Biochemist: The starting design is an antibody Fv against a DUF721 domain-containing protein from an Acidimicrobiia bacterium.

Target: MGLDPIGDMLTPFLERLGLARPDTAARLGTEWAELAGEPWATDTRPAGLNSGELVVEVRSAATVSVLRYRTGELLERLDEALGEGTVEVIRLRVAREPF

Starting design: VH: QVQLVQSGAEVKKPGASVKVSCKASGYNFTSSKISWVRQAPGQGLEWMGVIKVGGTPNYAQKLQGRVTMTTDTSTSTAYMELRSLRSDDTAVYYCARARLNYLVVWGQGTTVTVSS VL: DIQMTQSPSSLSASVGDRVTITCRASEDIDDSLSWYQQKPGKAPKLLIYAAYNVYTGVPSRFSGSGSGTDFTLTISSLQPEDFATYYCQQGKNGVTFGQGTKLEIK

Folding the sequences together gives this model.
Amino acid sequence: MGLDPIGDMLTPFLERLGLARPDTAARLGTEWAELAGEPWATDTRPAGLNSGELVVEVRSAATVSVLRYRTGELLERLDEALGEGTVEVIRLRVAREPF
Amino acid sequence: QVQLVQSGAEVKKPGASVKVSCKASGYNFTSSKISWVRQAPGQGLEWMGVIKVGGTPNYAQKLQGRVTMTTDTSTSTAYMELRSLRSDDTAVYYCARARLNYLVVWGQGTTVTVSS
Amino acid sequence: DIQMTQSPSSLSASVGDRVTITCRASEDIDDSLSWYQQKPGKAPKLLIYAAYNVYTGVPSRFSGSGSGTDFTLTISSLQPEDFATYYCQQGKNGVTFGQGTKLEIK
């Protein structure tokens, strides 16, 4: 397993500029359950992150009505896991397709 | 616990300057933004500007040229300086941790009184 | 600048009442709207962001609705501790607050 000297030098530079790590979208897609925890792991899935706005798809409108009271908790967890400034706003949407 | 603690009340004469501090704790200050908002007696809230820690501030146009916002990462402190004070600058000055388009946690406020 | 107009400027209501406060933006701000509560002598406190999302620790009787230009804050069953001034704030382009709505409990 080799070092990535160029990657290693660029990552601290990008962090100093406040840019999101390049792998953030991949982590959201593959690690959602660990990053977000319950009830987000069971009832939702991430649908996109753009300029700090994270779209989260939810299984039903009834569940949206409950989860809109808990997005602050989600933001705090994502700050800890991904770094502050990576996710700034949670936007909830009912999924068009069952999942 | 996220907390913003501001410096104490100030009394100033017209023409002077005031510098208010805002010390942050309980979160990662270096990757955050601090906004400043003031409130004249009996009046509503007026946004003054925002600074990303380590970055360039963005000021309300009304205050451009009279306000300077800075940060000190070694002490986790944000500062707001307002120059050429006038009596209508009398207000309570708040700092707040800013997200993209909203203000999540507010300091306790700093009363600045400008009187002859 | 985007202007924010709140209605009413003040109101009185009784404990248990359903209260609505409206906020209108001078142009489309999507859902970039937040609500704050301020009690006398205290700093404002975030209640709602992104028009709908209720912030951590805010009682479930508070809710927000609207998009575009017209927004509403609702308190479903007013409590004595809810007397305060309420402000809306747009965050689509810069930051602008509404003029405030003072809620008094009868």

How does it sit?

Structural biologist: Heavy CDR3 meets the target's acidic Asp79, Glu84 and Glu88, plus Val89, while heavy CDR1 rests against Glu84. Light CDR2 and nearby framework lie along the helical stretch from Arg68 to Leu75, and light Asp31 pairs with target Arg91. Numbering is sequential along each chain, and binder residues are always labelled heavy or light. None of these antibodies has been made or assayed; every structure and outcome is computed.

Biochemist: Heavy Leu100, in CDR3, packs against target Glu53, Glu88 and Val89, with a backbone hydrogen bond to Glu88. With Leu100→Ile, would the complex be more or less stable?

Structural biologist: Much less stable, by prediction. The candidate has no reliable placement, so contacts cannot explain it. Isoleucine branches next to the backbone, which this loop may tolerate poorly.

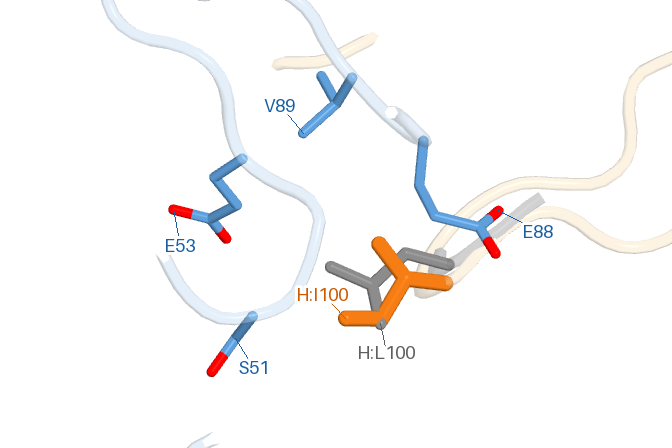
Heavy Leu100→Ile near target Glu53, Glu88 and Val89, with the old side chain gray, the new one orange and target residues blue. Here and below, any dashes link polar atoms that lie close in one sampled model; the description keeps to bonds found in a majority of the models.

Biochemist: Light Tyr49, in the framework, hydrogen-bonds to target Thr71 and leans on Leu75. Up, down or flat for Tyr49→Leu?

Structural biologist: Predicted binding goes up, and this becomes the parent. Leucine touches target Val89, while heavy Arg99 gains contact with Leu75 and a salt bridge to Glu88. Heavy Leu100 and Tyr102 lose hydrogen bonds to Glu88. A smaller nonpolar side chain probably lets the interface settle better.

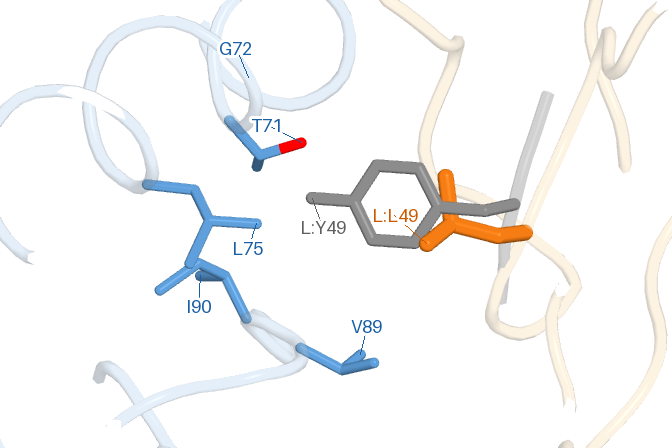
Light Tyr49→Leu near target Thr71, Leu75 and Val89.

Biochemist: Heavy Leu100 now lies against target Glu88 and Val89. How would binding shift with Leu100→Lys?

Structural biologist: It is expected to weaken. Lysine keeps those neighbors, touches Glu53 and hydrogen-bonds to the Ser51 backbone, but forms no salt bridge. Heavy Arg99 loses its packing on Glu88, and light Leu49 leaves Val89, which may outweigh the gains.

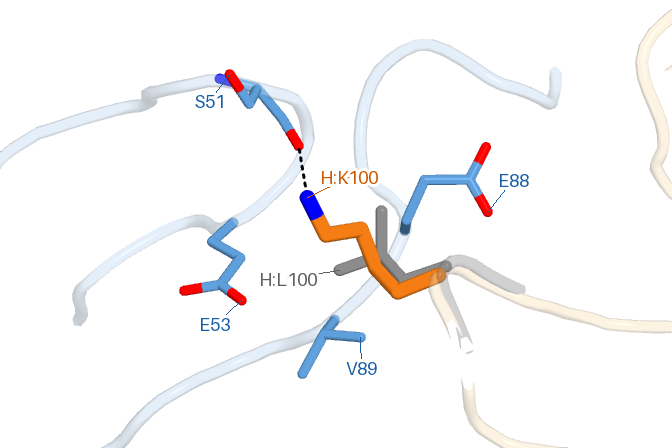
Heavy Leu100→Lys near target Ser51, Glu53, Glu88 and Val89.

Biochemist: Light Val54, in CDR2, makes a backbone-to-backbone hydrogen bond with target Arg68 and touches Tyr69. Does Val54→Gly leave binding intact?

Structural biologist: Yes, essentially untouched in the model, so the parent stays. The Tyr69 contact goes, as do backbone bonds from light Ser60 and Gly64. The Arg68 bond at 54 needs no side chain and survives, perhaps cushioning the loss.

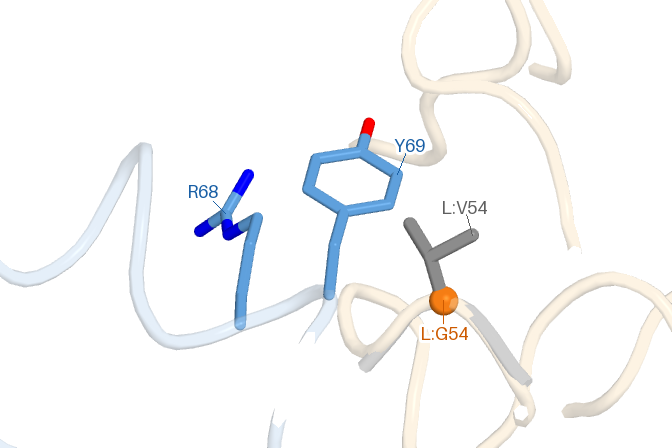
Light Val54→Gly beside target Arg68 and Tyr69.

Biochemist: Light Thr56, in CDR2, only grazes target Gly72 and Glu73. How does Thr56→Asn compare with the parent?

Structural biologist: Its predicted affinity matches closely, and it is not kept. Asparagine rests on Gly72 and hydrogen-bonds to Glu76. Such a bond at the rim may merely replace one with water.

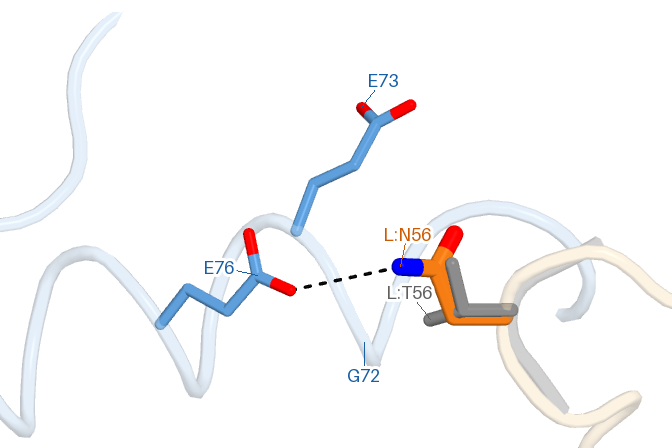
Light Thr56→Asn near target Gly72, Glu73 and Glu76.

Biochemist: Light Tyr52, in CDR2, packs against target Arg68 and bonds to it through the backbone. Would Tyr52→His make the complex more or less stable?

Structural biologist: More stable, as computed, giving a new parent. Histidine keeps the packing but loses the hydrogen bond, and light Gly64 loses its bond to Arg68 too. The smaller ring may fit better, but the contacts don't explain the gain.

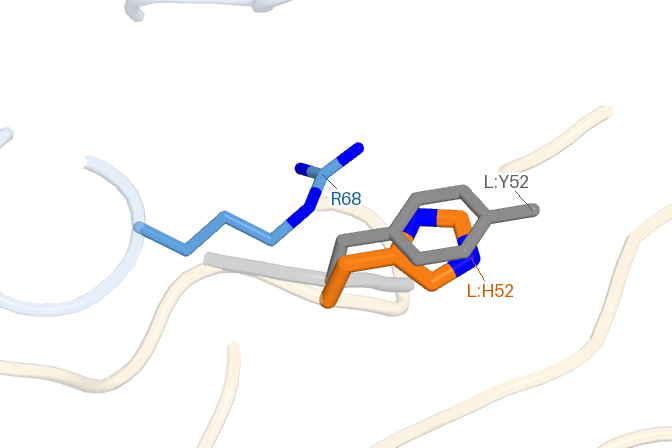
Light Tyr52→His beside target Arg68.

Biochemist: On this parent, light Val54 still bonds to target Arg68 and touches Tyr69. Up, down or flat for Val54→Gly?

Structural biologist: Down, in this prediction. Glycine keeps the backbone bond and loses Tyr69. That contact, or valine's stiffer backbone, may matter more in this background.

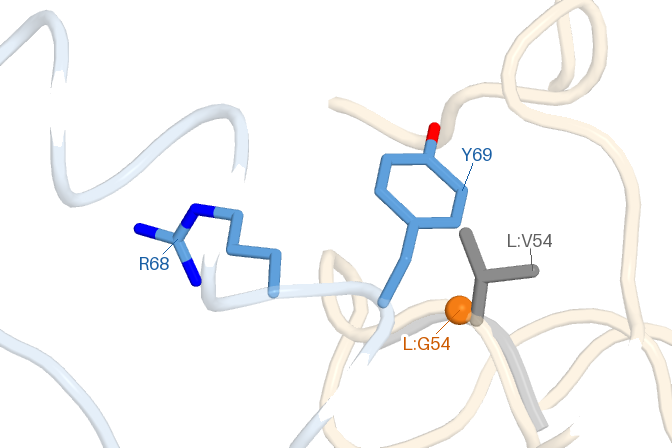
Light Val54→Gly with target Arg68 and Tyr69.

Biochemist: Heavy Leu100 contacts target Glu53, Glu88 and Val89, and light His52 contacts Arg68. How would binding shift with heavy Leu100→Ser plus light His52→Tyr?

Structural biologist: It would likely weaken. Serine gives up the packing, making only a backbone bond to Glu88, while tyrosine restores the hydrogen bonds to Arg68. Tyrosine has already fared worse than histidine, so serine's share is uncertain.

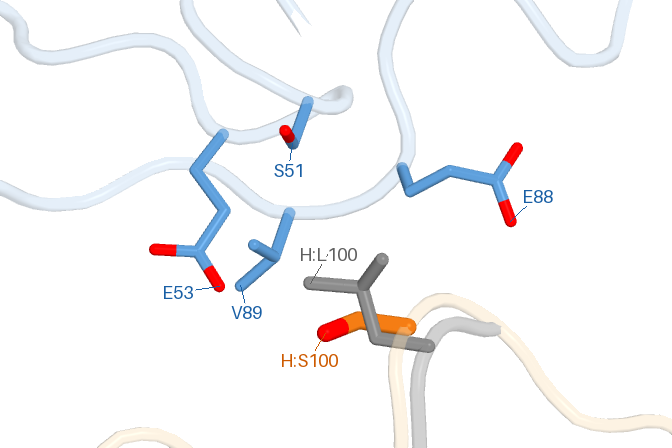
Heavy Leu100→Ser near target Glu53, Glu88 and Val89.

Biochemist: Heavy Ser31, in CDR1, hydrogen-bonds to the backbone of target Glu84, and heavy Tyr102, in CDR3, sits against Val89. Does Ser31→Asn with Tyr102→Phe leave binding intact?

Structural biologist: Yes, and predicted binding improves, so both carry forward. Asparagine just brushes Glu84 and Gly85, and phenylalanine stays on Val89. Heavy Ser32 gains contact with Glu84, Arg97 pairs with Asp79 and Arg99 bonds to the Glu88 backbone, although heavy Asn28 loses its bond to Glu84. This candidate cannot divide the credit.

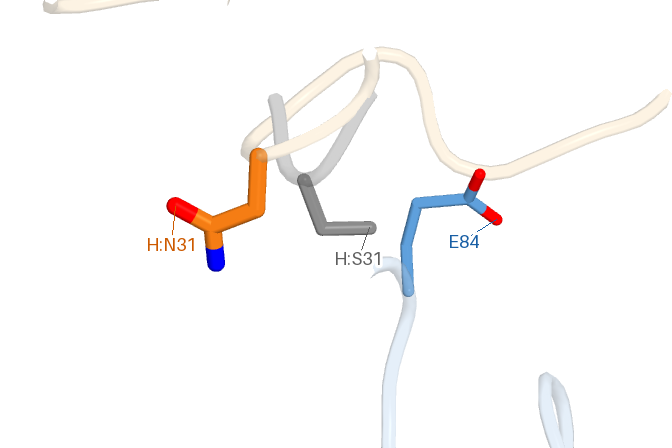
Heavy Ser31→Asn near target Glu84, with the old binder laid onto the new pose.

Biochemist: Heavy Asn31 skims target Glu84 and Gly85, and light Leu49 now has no stable contact. How does heavy Asn31→Ser with light Leu49→Tyr compare with the parent?

Structural biologist: It falls far short in predicted affinity. Serine makes only glancing contacts, tyrosine bonds to Thr71 and touches Val89, and heavy Ser32 loses Glu84. Either reversion could be responsible.

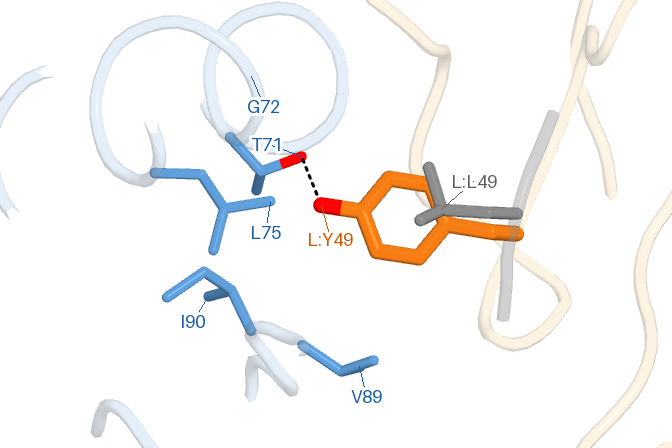
Light Leu49→Tyr near target Thr71, Leu75 and Val89.

Biochemist: Take light Leu49→Tyr alone, where leucine has no lasting hold on the target. More or less stable?

Structural biologist: Less stable in the model, despite bonding to Thr71 and touching Val89. The larger ring may be an awkward fit. The drop is milder than with the pair, suggesting that heavy Asn31 also helps.

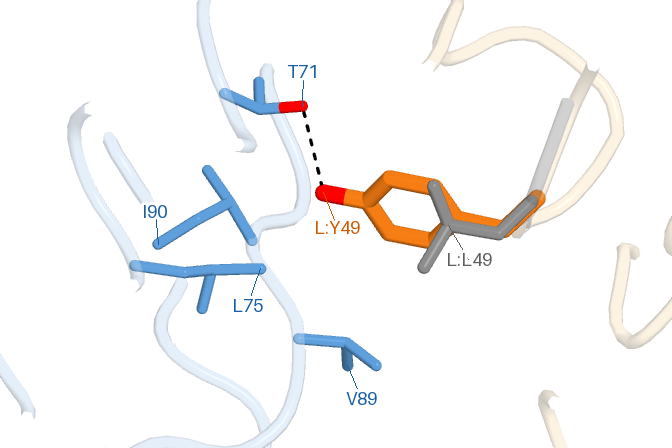
Light Leu49→Tyr beside target Thr71, Leu75, Val89 and Ile90.

Biochemist: Light Val54 retains its target Arg68 bond and Tyr69 contact. Up, down or flat for Val54→Gly on the current parent?

Structural biologist: Flat, as computed, and valine stays. The backbone bond persists, and light Ser60 now packs against Tyr69, perhaps compensating, while heavy Arg99 loses its bond to the Glu88 backbone. Valine's contribution seems to depend on context.

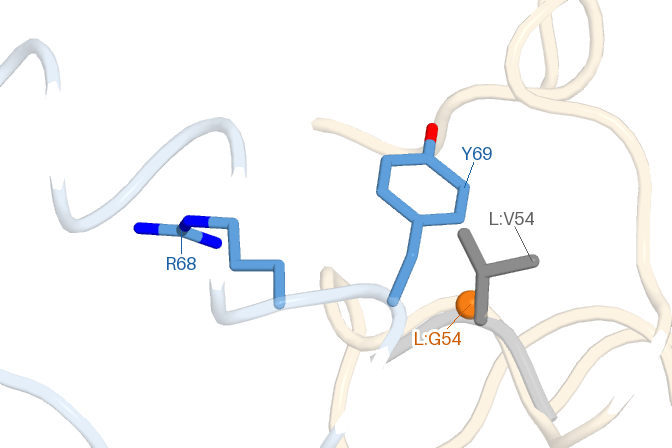
Light Val54→Gly next to target Arg68 and Tyr69.

Biochemist: Heavy Phe102 rests on target Val89. How would binding shift with Phe102→Tyr?

Structural biologist: It is predicted to weaken. Tyrosine still touches Val89, but heavy Arg99 loses its bond to the Glu88 backbone. The rings differ only by a hydroxyl, which is probably costly to bury beside valine. This gives phenylalanine credit of its own.

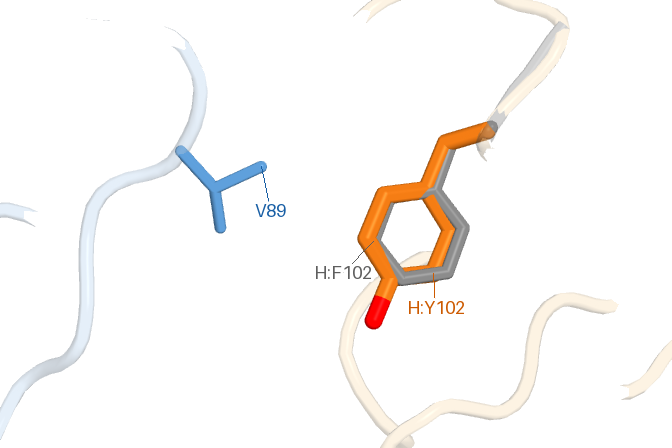
Heavy Phe102→Tyr beside target Val89.

Biochemist: Heavy Thr30, in CDR1, scarcely reaches target Glu84, while light Val54 engages Arg68 and Tyr69. Does heavy Thr30→Tyr with light Val54→Gln leave binding intact?

Structural biologist: No, predicted binding suffers badly. Tyrosine remains peripheral and glutamine keeps valine's contacts, but light Ser60 and Phe62 lose their backbone bonds to Tyr69, though Ser60 now packs there. That may matter, but neither mutation is isolated.

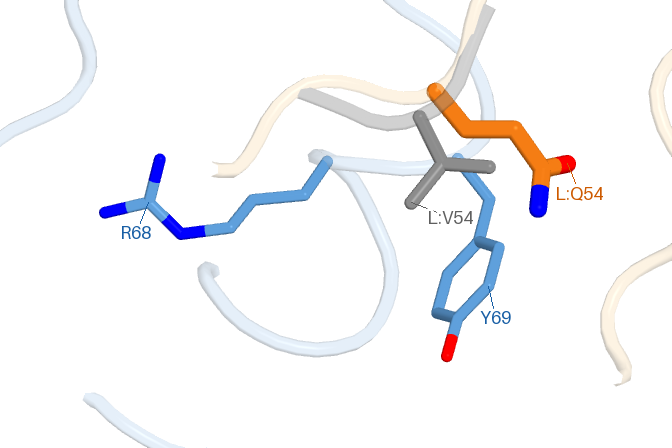
Light Val54→Gln beside target Arg68 and Tyr69.

Biochemist: Heavy Leu100 lies on target Glu53, Glu88 and Val89, and light Thr56 grazes Gly72 and Glu73. How does heavy Leu100→Lys with light Thr56→Ser compare with the parent?

Structural biologist: It matches closely in predicted affinity and is not adopted. Lysine packs against Glu88 and Val89 and hydrogen-bonds with Ser51 and Glu88, while serine stays marginal. Heavy Lys33 takes over the Glu88 salt bridge from Arg99. That exchange might cushion the lysine at 100, but both the parent and the accompanying mutation differ from its earlier appearance.

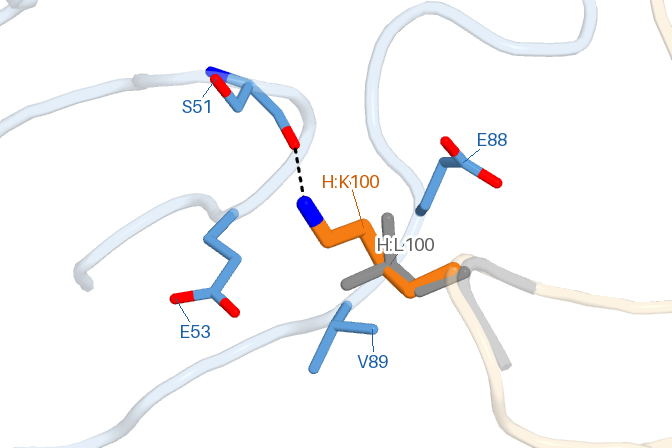
Heavy Leu100→Lys beside target Ser51, Glu53, Glu88 and Val89.

Biochemist: Heavy Ser32, in CDR1, sits against target Glu84. Would Ser32→Lys make the complex more or less stable?

Structural biologist: Far less stable, by prediction. Lysine forms a salt bridge with Glu84, but heavy Arg97 loses its bridges to Asp79 and Glu84. The new charge apparently competes with an arginine that already serves this patch.

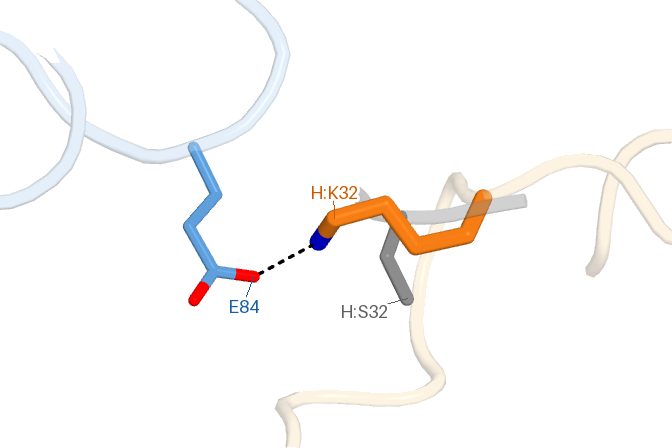
Heavy Ser32→Lys beside target Glu84.

Biochemist: Heavy Asn58, in CDR2, makes no consistent target contact, and heavy Ala98, in CDR3, hardly reaches Glu88. Up, down or flat for Asn58→Thr with Ala98→Ser?

Structural biologist: Flat in the model, so the parent stands. Neither replacement engages the target any further, which probably explains it.

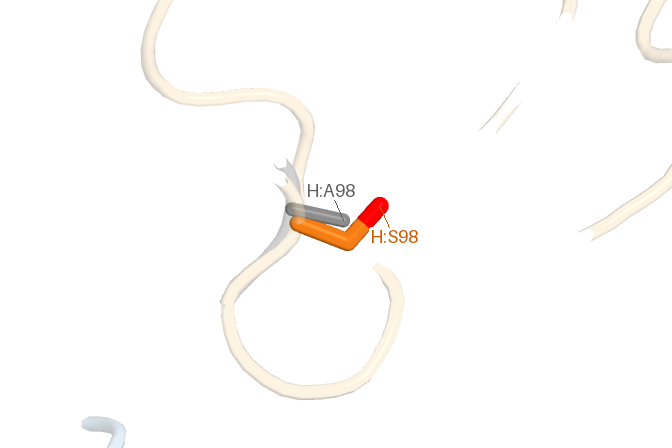
Heavy Ala98→Ser, with no target residue close enough to draw.

Biochemist: Heavy Leu100 packs against target Glu53, Glu88 and Val89, with light Thr56 at the edge of Gly72 and Glu73. How would binding shift with heavy Leu100→Tyr plus light Thr56→Ala?

Structural biologist: It is expected to weaken sharply. Tyrosine touches Glu53 and Val89 and hydrogen-bonds with Glu53 and Glu88, while alanine makes no steady contact. Heavy Arg99 loses its packing and salt bridge at Glu88, pairing with Glu84 instead. The bulky ring may dislodge it, though alanine's part cannot be separated.

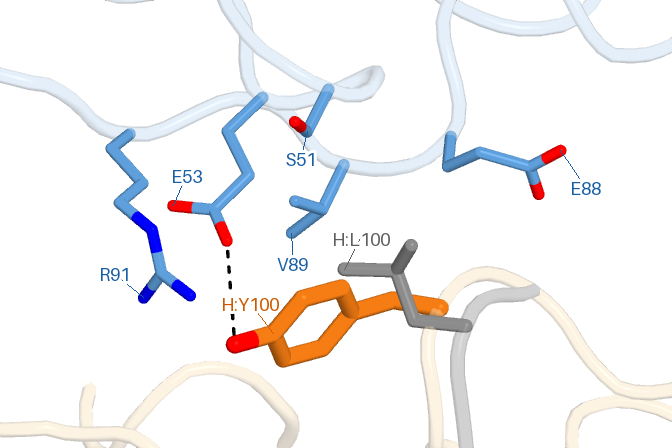
Heavy Leu100→Tyr near target Glu53, Glu88, Val89 and Arg91.

Biochemist: Which design comes out best?

Structural biologist: The one carrying light Tyr49→Leu and Tyr52→His with heavy Ser31→Asn and Tyr102→Phe. It is predicted to bind far better than the start, with a confidently modelled interface.

Final design: VH: QVQLVQSGAEVKKPGASVKVSCKASGYNFTNSKISWVRQAPGQGLEWMGVIKVGGTPNYAQKLQGRVTMTTDTSTSTAYMELRSLRSDDTAVYYCARARLNFLVVWGQGTTVTVSS VL: DIQMTQSPSSLSASVGDRVTITCRASEDIDDSLSWYQQKPGKAPKLLILAAHNVYTGVPSRFSGSGSGTDFTLTISSLQPEDFATYYCQQGKNGVTFGQGTKLEIK

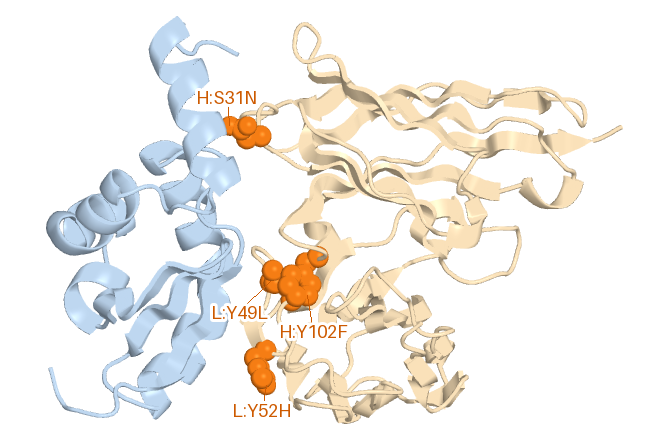
The whole final complex, with the target pale blue, the binder pale orange and side chains that differ from the start as orange spheres.

Biochemist: So what does this target want from a binder?

Structural biologist: The predictions favor arginines at heavy 97 and 99 facing the target's Asp79, Glu84 and Glu88, with a small serine at heavy 32 and probably asparagine at 31. Against target Val89 they favor nonpolar side chains, leucine at heavy 100 and phenylalanine at 102.

On the light chain they favor leucine at 49 and histidine at 52, beside target Arg68. Backbone bonds from light Val54, Ser60 and Phe62 hold Arg68 and Tyr69, while light Asn53 meets Thr71 and Ile90, and light Asp31 pairs with Arg91. Light 56 offers little gain, as do heavy 58 and 98 changed together.

They disfavor lysine at heavy 32, isoleucine at heavy 100, and tyrosine at light 49, light 52 or heavy 102. No replacement for heavy Leu100 or light Val54 comes out ahead. An added hydrogen bond or salt bridge is no guarantee of better predicted binding, especially when it displaces the heavy CDR3 arginines.